Mutating a minibinder against a MazG domain

A phenylalanine at the end of a short hydrophobic stretch stood out in this helical site, which also held a cluster of acidic side chains. The target was the MazG nucleotide pyrophosphohydrolase domain-containing protein from Turicibacter sanguinis, and the binder was an 89-residue minibinder.

Target sequence: MLDRESYICKQAVEVFGKDTQLLMYFGEAGELAQAISKDKRGFKDKANIAEEIADVEIMLEQLKHIYKCHYAVE

Starting binder: MSRAELREQRKKVAEFLEFLNIVLDVVENGGSPDEAFEAAGSPYPYQAELIFAGFDGGAPVSRAELRALRRFRRQARRLLRRLERELRQ

This is the structural model for those sequences.
């Protein structure tokens, strides 16, 4: 059975290159961390934590393609 | 990265972004992968081959697949803006 979501993530790595996607991961992880930190400090007016989580989830799937570790993560 | 490499990457990302815009317009209106391929594959045949080579049949795009395509477009937009900024320096 074809997992089309995982395939799309694999193609993003192929198209943009792994070094580029690693840098984008650092950015997305930082945005999530900042959103959580602001929430913990009571600055909720900017929090879209669900959207930041979704961005990180897509980057994590791309990391699994880069490091070839889908089985180990499951 | 050299300026020539930055320009080539900007062109590649911009074309892929326009491809994704067409695909997502079709899919968000309930179209199948086959219908998206027909709409986007004429102006962007290379990008269509890359994305749709792993798709079988005309089954509707799932919520998860739609989310991945939307995030891919968001990533392409962010990367394009970064490349444009670097080329202005």
């Amino acid at each position: 059975m074809l997992d089309r979501e995982s395939y799309i993530c694999k193609q993003a790595v192929e198209v943009f290159g792994k070094d580029t996607q690693l840098l984008m991961y650092f950015g997305e992880a930082g945005e999530l961390a900042q959103a959580i930190s602001k929430d913990k400090r009571g600055f909720k007016d900017k929090a879209n934590i669900a959207e930041e989580i979704a961005d990180v989830e897509i980057m994590l799937e791309q990391l699994k393609h880069i490091y070839k570790c889908h089985y180990a993560v499951e | 990265m050299s300026r020539a490499e930055l320009r080539e990457q900007r062109k590649k990302v911009a074309e892929f972004l326009e491809f994704l815009n067409i695909v997502l317009d079709v899919v968000e209106n309930g179209g199948s992968p086959d219908e998206a391929f027909e709409a986007a594959g004429s102006p962007y045949p290379y990008q269509a081959e890359l994305i749709f080579a792993g798709f079988d049949g005309g089954a509707p795009v799932s919520r998860a697949e739609l989310r991945a395509l939307r995030r891919f477009r968001r990533q392409a937009r962010r990367l394009l803006r970064r490349l444009e900024r670097e080329l202005r320096q």

All structures and effects here were computed by comparing predicted interfaces, and none was measured. Each variant carried one binder mutation and was compared with the reference, meaning the best design up to that point.

Variant 1. Q75D moved predicted binding downward. Binder Gln75, on helix 4, had packed against target Met24. The variant could not be placed reliably, but a short, charged aspartate was plausibly a poor partner for methionine, especially with the target's acidic Glu28 nearby.

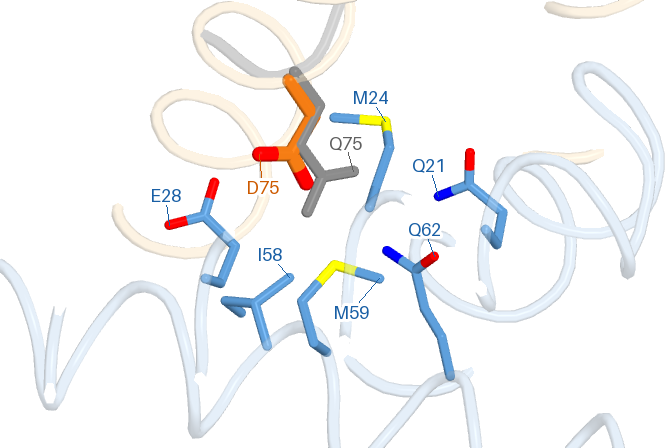
Q75D laid onto the earlier pose near target Gln21, Met24 and Glu28, with the old side chain gray, the new one orange and target residues blue. In every panel, a dashed line is a polar contact in that particular model; the text follows the consensus of the predictions, so the two can differ.

Variant 2. For A76M, predicted binding was about steady. Binder Ala76, on helix 4, had only grazed target Phe16. Methionine offered more hydrophobic surface, but the modelled pose was too uncertain to show whether it was used.

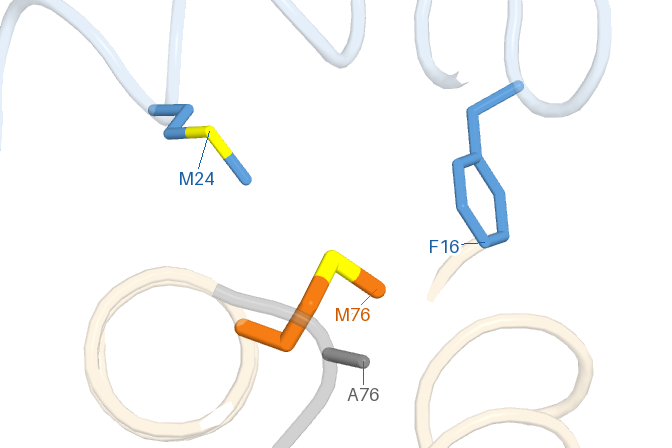
A76M with target Phe16 and Met24.

Variant 3. Against the reference, K12I roughly tied on predicted affinity. Binder Lys12, on helix 1, had hydrogen-bonded to the backbone of target Val15. Isoleucine packed on target Phe16 instead, while binder Ala68 lost touch with target Ile8. The gain and the losses may have cancelled.

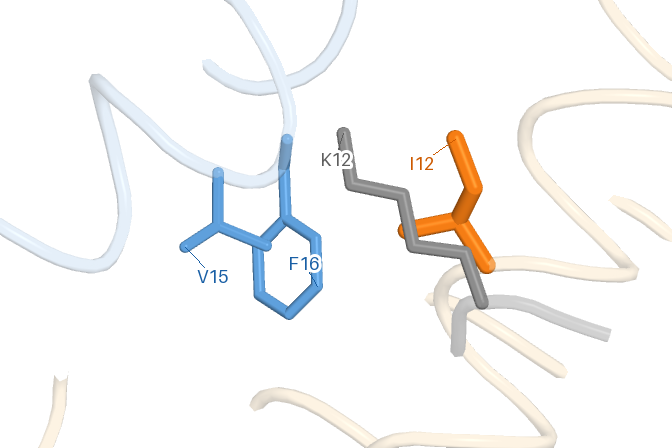
K12I with target Val15 and Phe16.

Variant 4. S62A was predicted to bind much like the reference. Binder Ser62 sat in a loop and only brushed target Arg4, so its hydroxyl probably contributed little. No dependable pose emerged to confirm that.

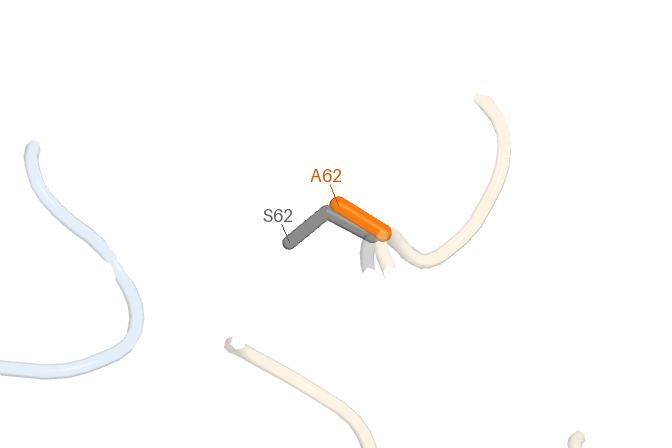
S62A laid onto the earlier pose, with no target residue close enough to draw.

Variant 5. With F55M, the binder was expected to bind about as strongly as the reference. The binder's loop residue Phe55 had rested on target Arg4 and Ile8. A flexible hydrophobic chain might have done similar work, though the variant's placement was uncertain.

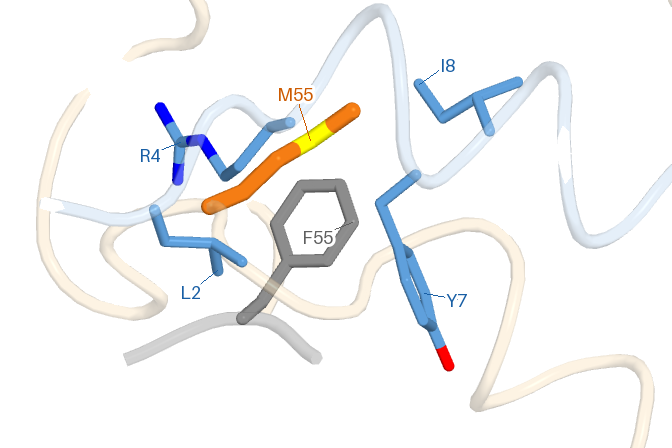
F55M laid onto the earlier pose, with target Leu2, Arg4, Tyr7 and Ile8.

Variant 6. F72K sent predicted binding down. Binder Phe72, on helix 4, had packed against target Ile8, Ala12 and Phe16. The new pose was unreliable, but replacing an aromatic ring with a charge in such nonpolar surroundings was a likely cause.

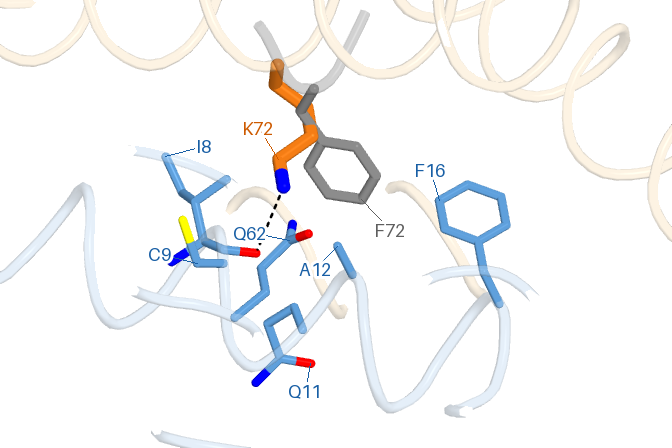
F72K with target Ile8, Ala12, Phe16 and their neighbours.

Variant 7. For F16I, computed binding stayed about level. The binder's Phe16, on helix 1, had packed on target Val15, whereas isoleucine packed on the target's own Phe16. Binder Arg78 gained a salt bridge to target Glu52, and binder Leu50 lost a backbone hydrogen bond to target Tyr7. Either hydrophobic side chain seemed adequate in this setting.

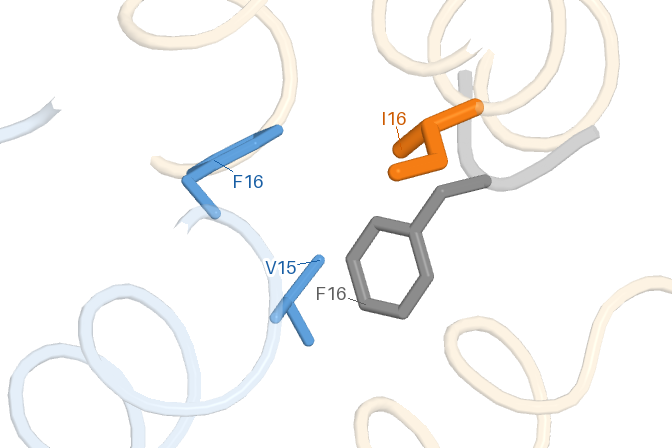
F16I with target Val15 and Phe16.

Variant 8. R71K beat the reference on predicted affinity by a wide margin. Binder Arg71, on helix 4, had packed on target Asp55 and Ile58 and formed a salt bridge with Asp55. Lysine bridged both Glu28 and Asp55 and packed on Met24, Ile58 and Met59. Its slimmer tip may have fitted better between the acids.

The pose also shifted. Binder Gln9 and Lys12 hydrogen-bonded to the backbone at target Val15 and Glu14, respectively, and binder Phe16 reached target Gln11, although a few older contacts disappeared. This variant became the reference.

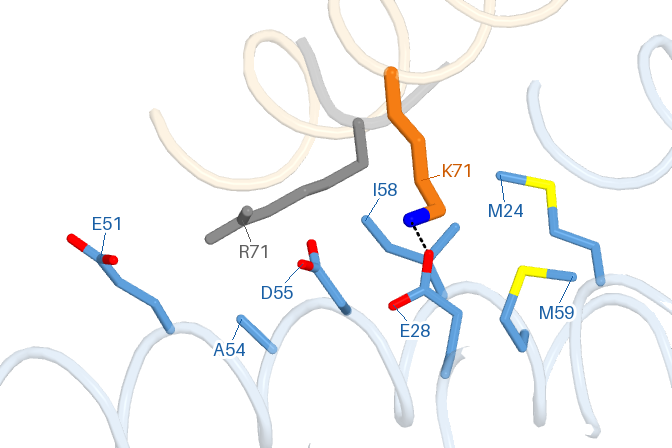
R71K with target Met24, Glu28, Asp55, Ile58 and Met59.

Variant 9. F16Q was predicted to bind far more loosely. In the reference, binder Phe16 covered target Gln11, Ala12, Val15 and Phe16. Glutamine kept only Val15, and the backbone hydrogen bonds made by binder Gln9, Lys12 and Arg67 were lost. Together with the earlier isoleucine result, this suggested a need for hydrophobic bulk.

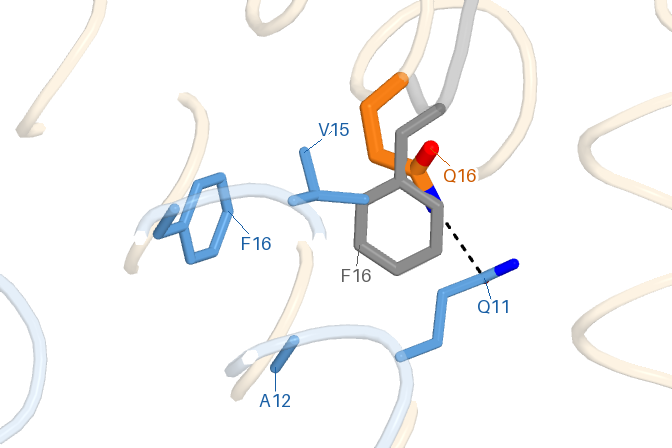
F16Q with target Gln11, Ala12, Val15 and Phe16.

Variant 10. With A76L, the binder was expected to bind much more weakly than the reference. Binder Ala76 now packed on target Phe16. Leucine did too, but the pose shifted, binder Gln9 and Lys12 changed partners, and binder Phe16 left target Gln11. The larger residue may have pried apart a fit that had become snug. Methionine's neutral result had come before R71K changed the pose.

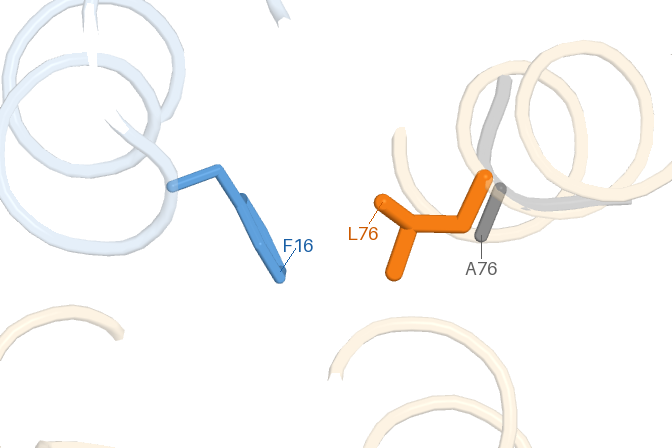
A76L with target Phe16, the old binder laid onto the new pose.

Variant 11. F72Y drove predicted binding sharply downward. Binder Phe72 was by now surrounded by target Ile8, Cys9, Ala12, Phe16, Ile58 and Gln62. The variant yielded no trustworthy pose, so poor accommodation of the added hydroxyl in this mostly nonpolar pocket was only an inference.

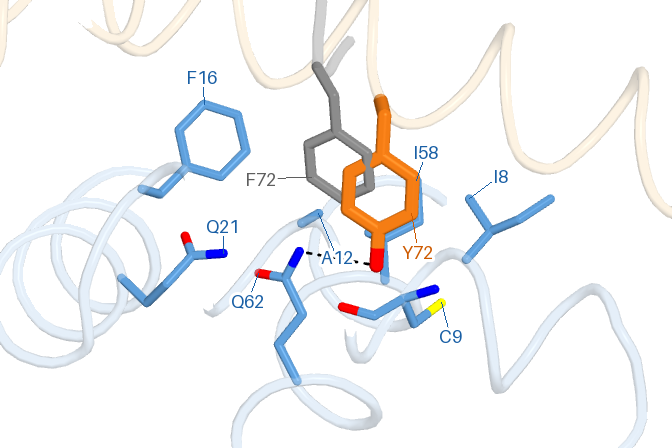
F72Y with target Ile8, Cys9, Ala12, Phe16, Ile58 and Gln62.

Variant 12. For Q47H, predicted binding was higher. Binder Gln47, on helix 3, had scarcely reached target Gln11. Histidine both packed against it and hydrogen-bonded to it, which a flat, polar ring is well suited to do. Binder Tyr46 also gained a hydrogen bond to target Glu14, and binder Pro33 and Ile51 packed on target Arg4. The new reference carried R71K and Q47H.

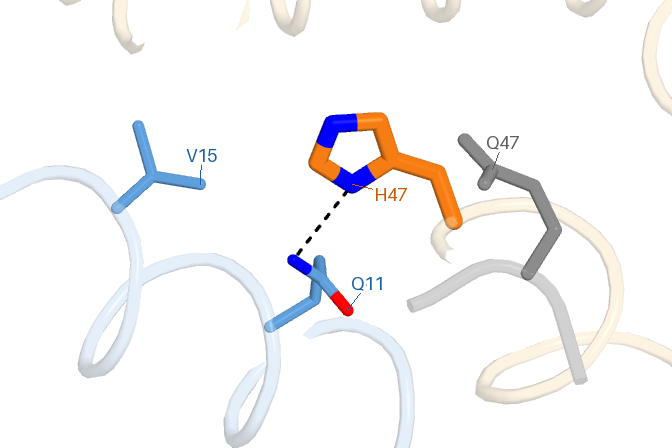
Q47H with target Gln11 and Val15.

Variant 13. A64R roughly matched the reference on modelled affinity. Binder Ala64, on helix 4, had made only glancing contact with target Glu5. Arginine packed on target Glu5 and Glu57 and formed salt bridges with both. The cost of desolvating the charges and ordering a long side chain may have offset those gains.

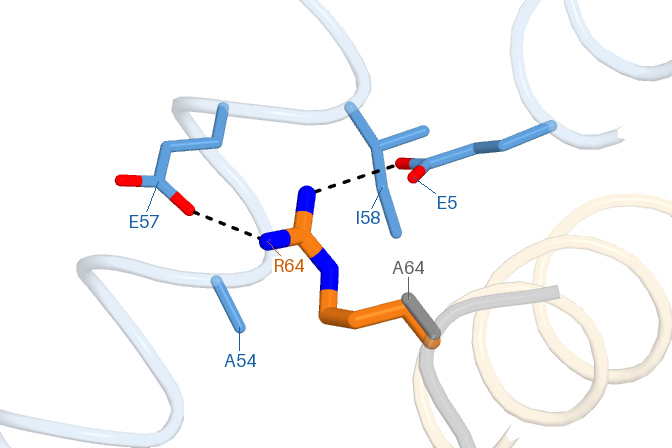
A64R with target Glu5, Ala54, Glu57 and Ile58.

Variant 14. F72Y, now alongside His47, was predicted to bind far less tightly. Tyrosine kept most of binder Phe72's partners and hydrogen-bonded to target Gln62, but lost target Phe16. Binder Lys12 and Tyr46 lost their hydrogen bonds to target Glu14, and binder Ile51 left target Arg4. The hydroxyl apparently disturbed more than its one bond repaid.

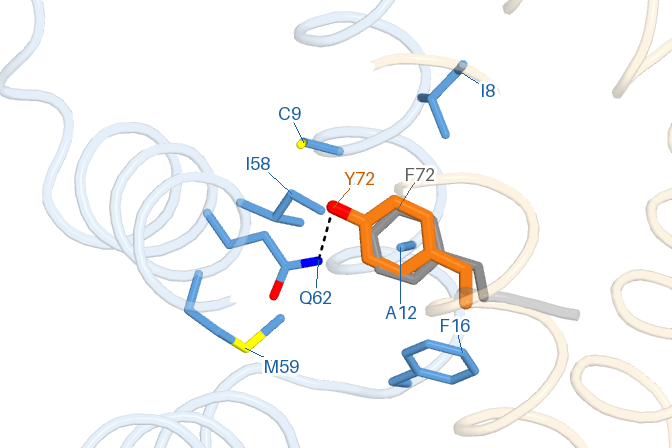
F72Y with target Ile8, Ala12, Phe16, Gln62 and their neighbours.

Variant 15. With K71R, the binder was expected to bind far more weakly than the reference. Restored to binder position 71, arginine formed salt bridges with target Glu51 and Asp55 and kept Ile58, but gave up lysine's contacts with Glu28 and Met24. The pose shifted, undoing the contacts that binder Gln9, Lys12 and Phe16 had gained with R71K. Positive charge alone did not seem to be enough.

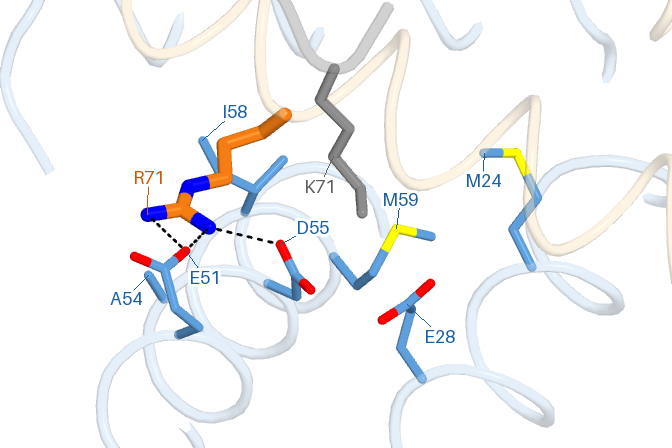
K71R with target Met24, Glu28, Glu51, Asp55 and Ile58.

Variant 16. A64L took predicted binding downward. Where binder Ala64 had just skimmed target Glu5, leucine packed on Met1, Glu5, Ala54, Glu57 and Ile58. However, binder Glu65 came close to the like-charged target Glu5, binder Tyr46 lost its bond to target Glu14, and binder Arg67 left target Ala54. Unlike arginine, leucine brought no compensating charge to the acids it covered, which may explain the difference.

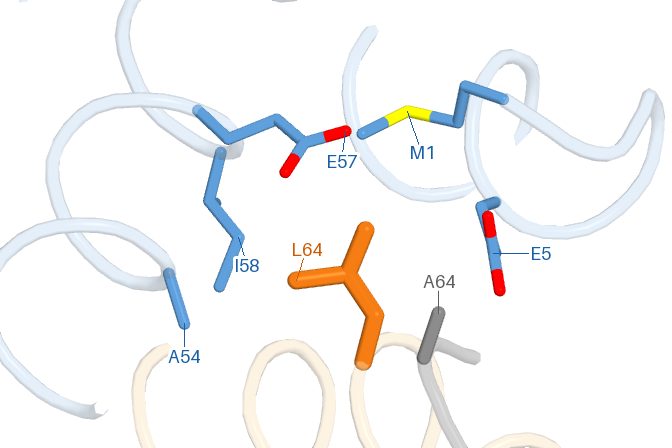
A64L with target Met1, Glu5, Ala54, Glu57 and Ile58.

Variant 17. For L50N, computed binding was essentially unchanged. Binder Leu50, on helix 3, had packed on target Gln11, and asparagine kept that contact and added a hydrogen bond. Binder Lys71 gained target Met59 while binder Ile51 lost target Arg4. The position seemed to accept polar and nonpolar side chains alike.

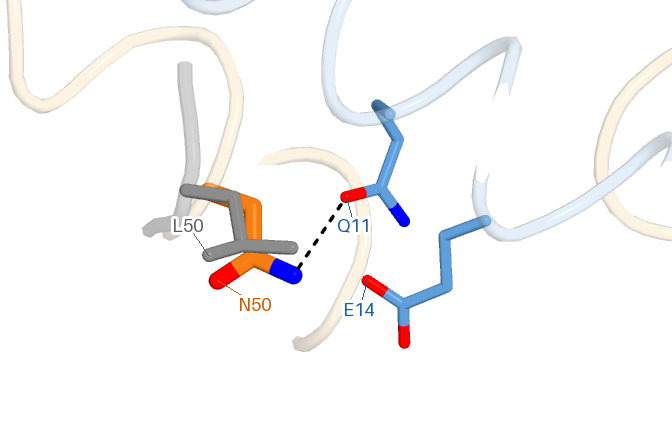
L50N with target Gln11 and Glu14.

The best design overall was variant 12, carrying R71K and Q47H. It had a confidently modelled interface and was predicted to bind far better than the starting binder.

Final binder: MSRAELREQRKKVAEFLEFLNIVLDVVENGGSPDEAFEAAGSPYPYHAELIFAGFDGGAPVSRAELRALRKFRRQARRLLRRLERELRQ

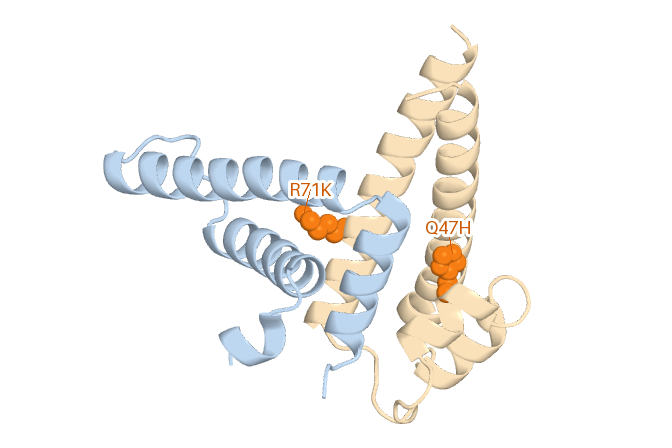
The final complex, with the target pale blue, the binder pale orange and the side chains that differ from the start as orange spheres.

The predictions favored a hydrophobic center with well-fitted polar contacts around it. At the center, binder position 72 needed phenylalanine against target Ile8, Ala12, Phe16 and Ile58, and position 16 needed hydrophobic bulk over target Val15 and Phe16. Alanine at 76 suited the final pose. Beside that center, lysine at 71 paired with target Glu28 and Asp55, glutamine at 75 lay against target Met24, and histidine at 47 engaged target Gln11.

The predictions argued against lysine or tyrosine at binder position 72, glutamine at 16, arginine at 71, aspartate at 75, and leucine at 64 or 76. Positions 12, 50, 55 and 62 tolerated the one substitution each received, although only 50 was tested after the pose shifted. Extra contacts alone were a poor guide, and the favored mutations were those that improved a local fit while also bringing other parts of the binder onto the target.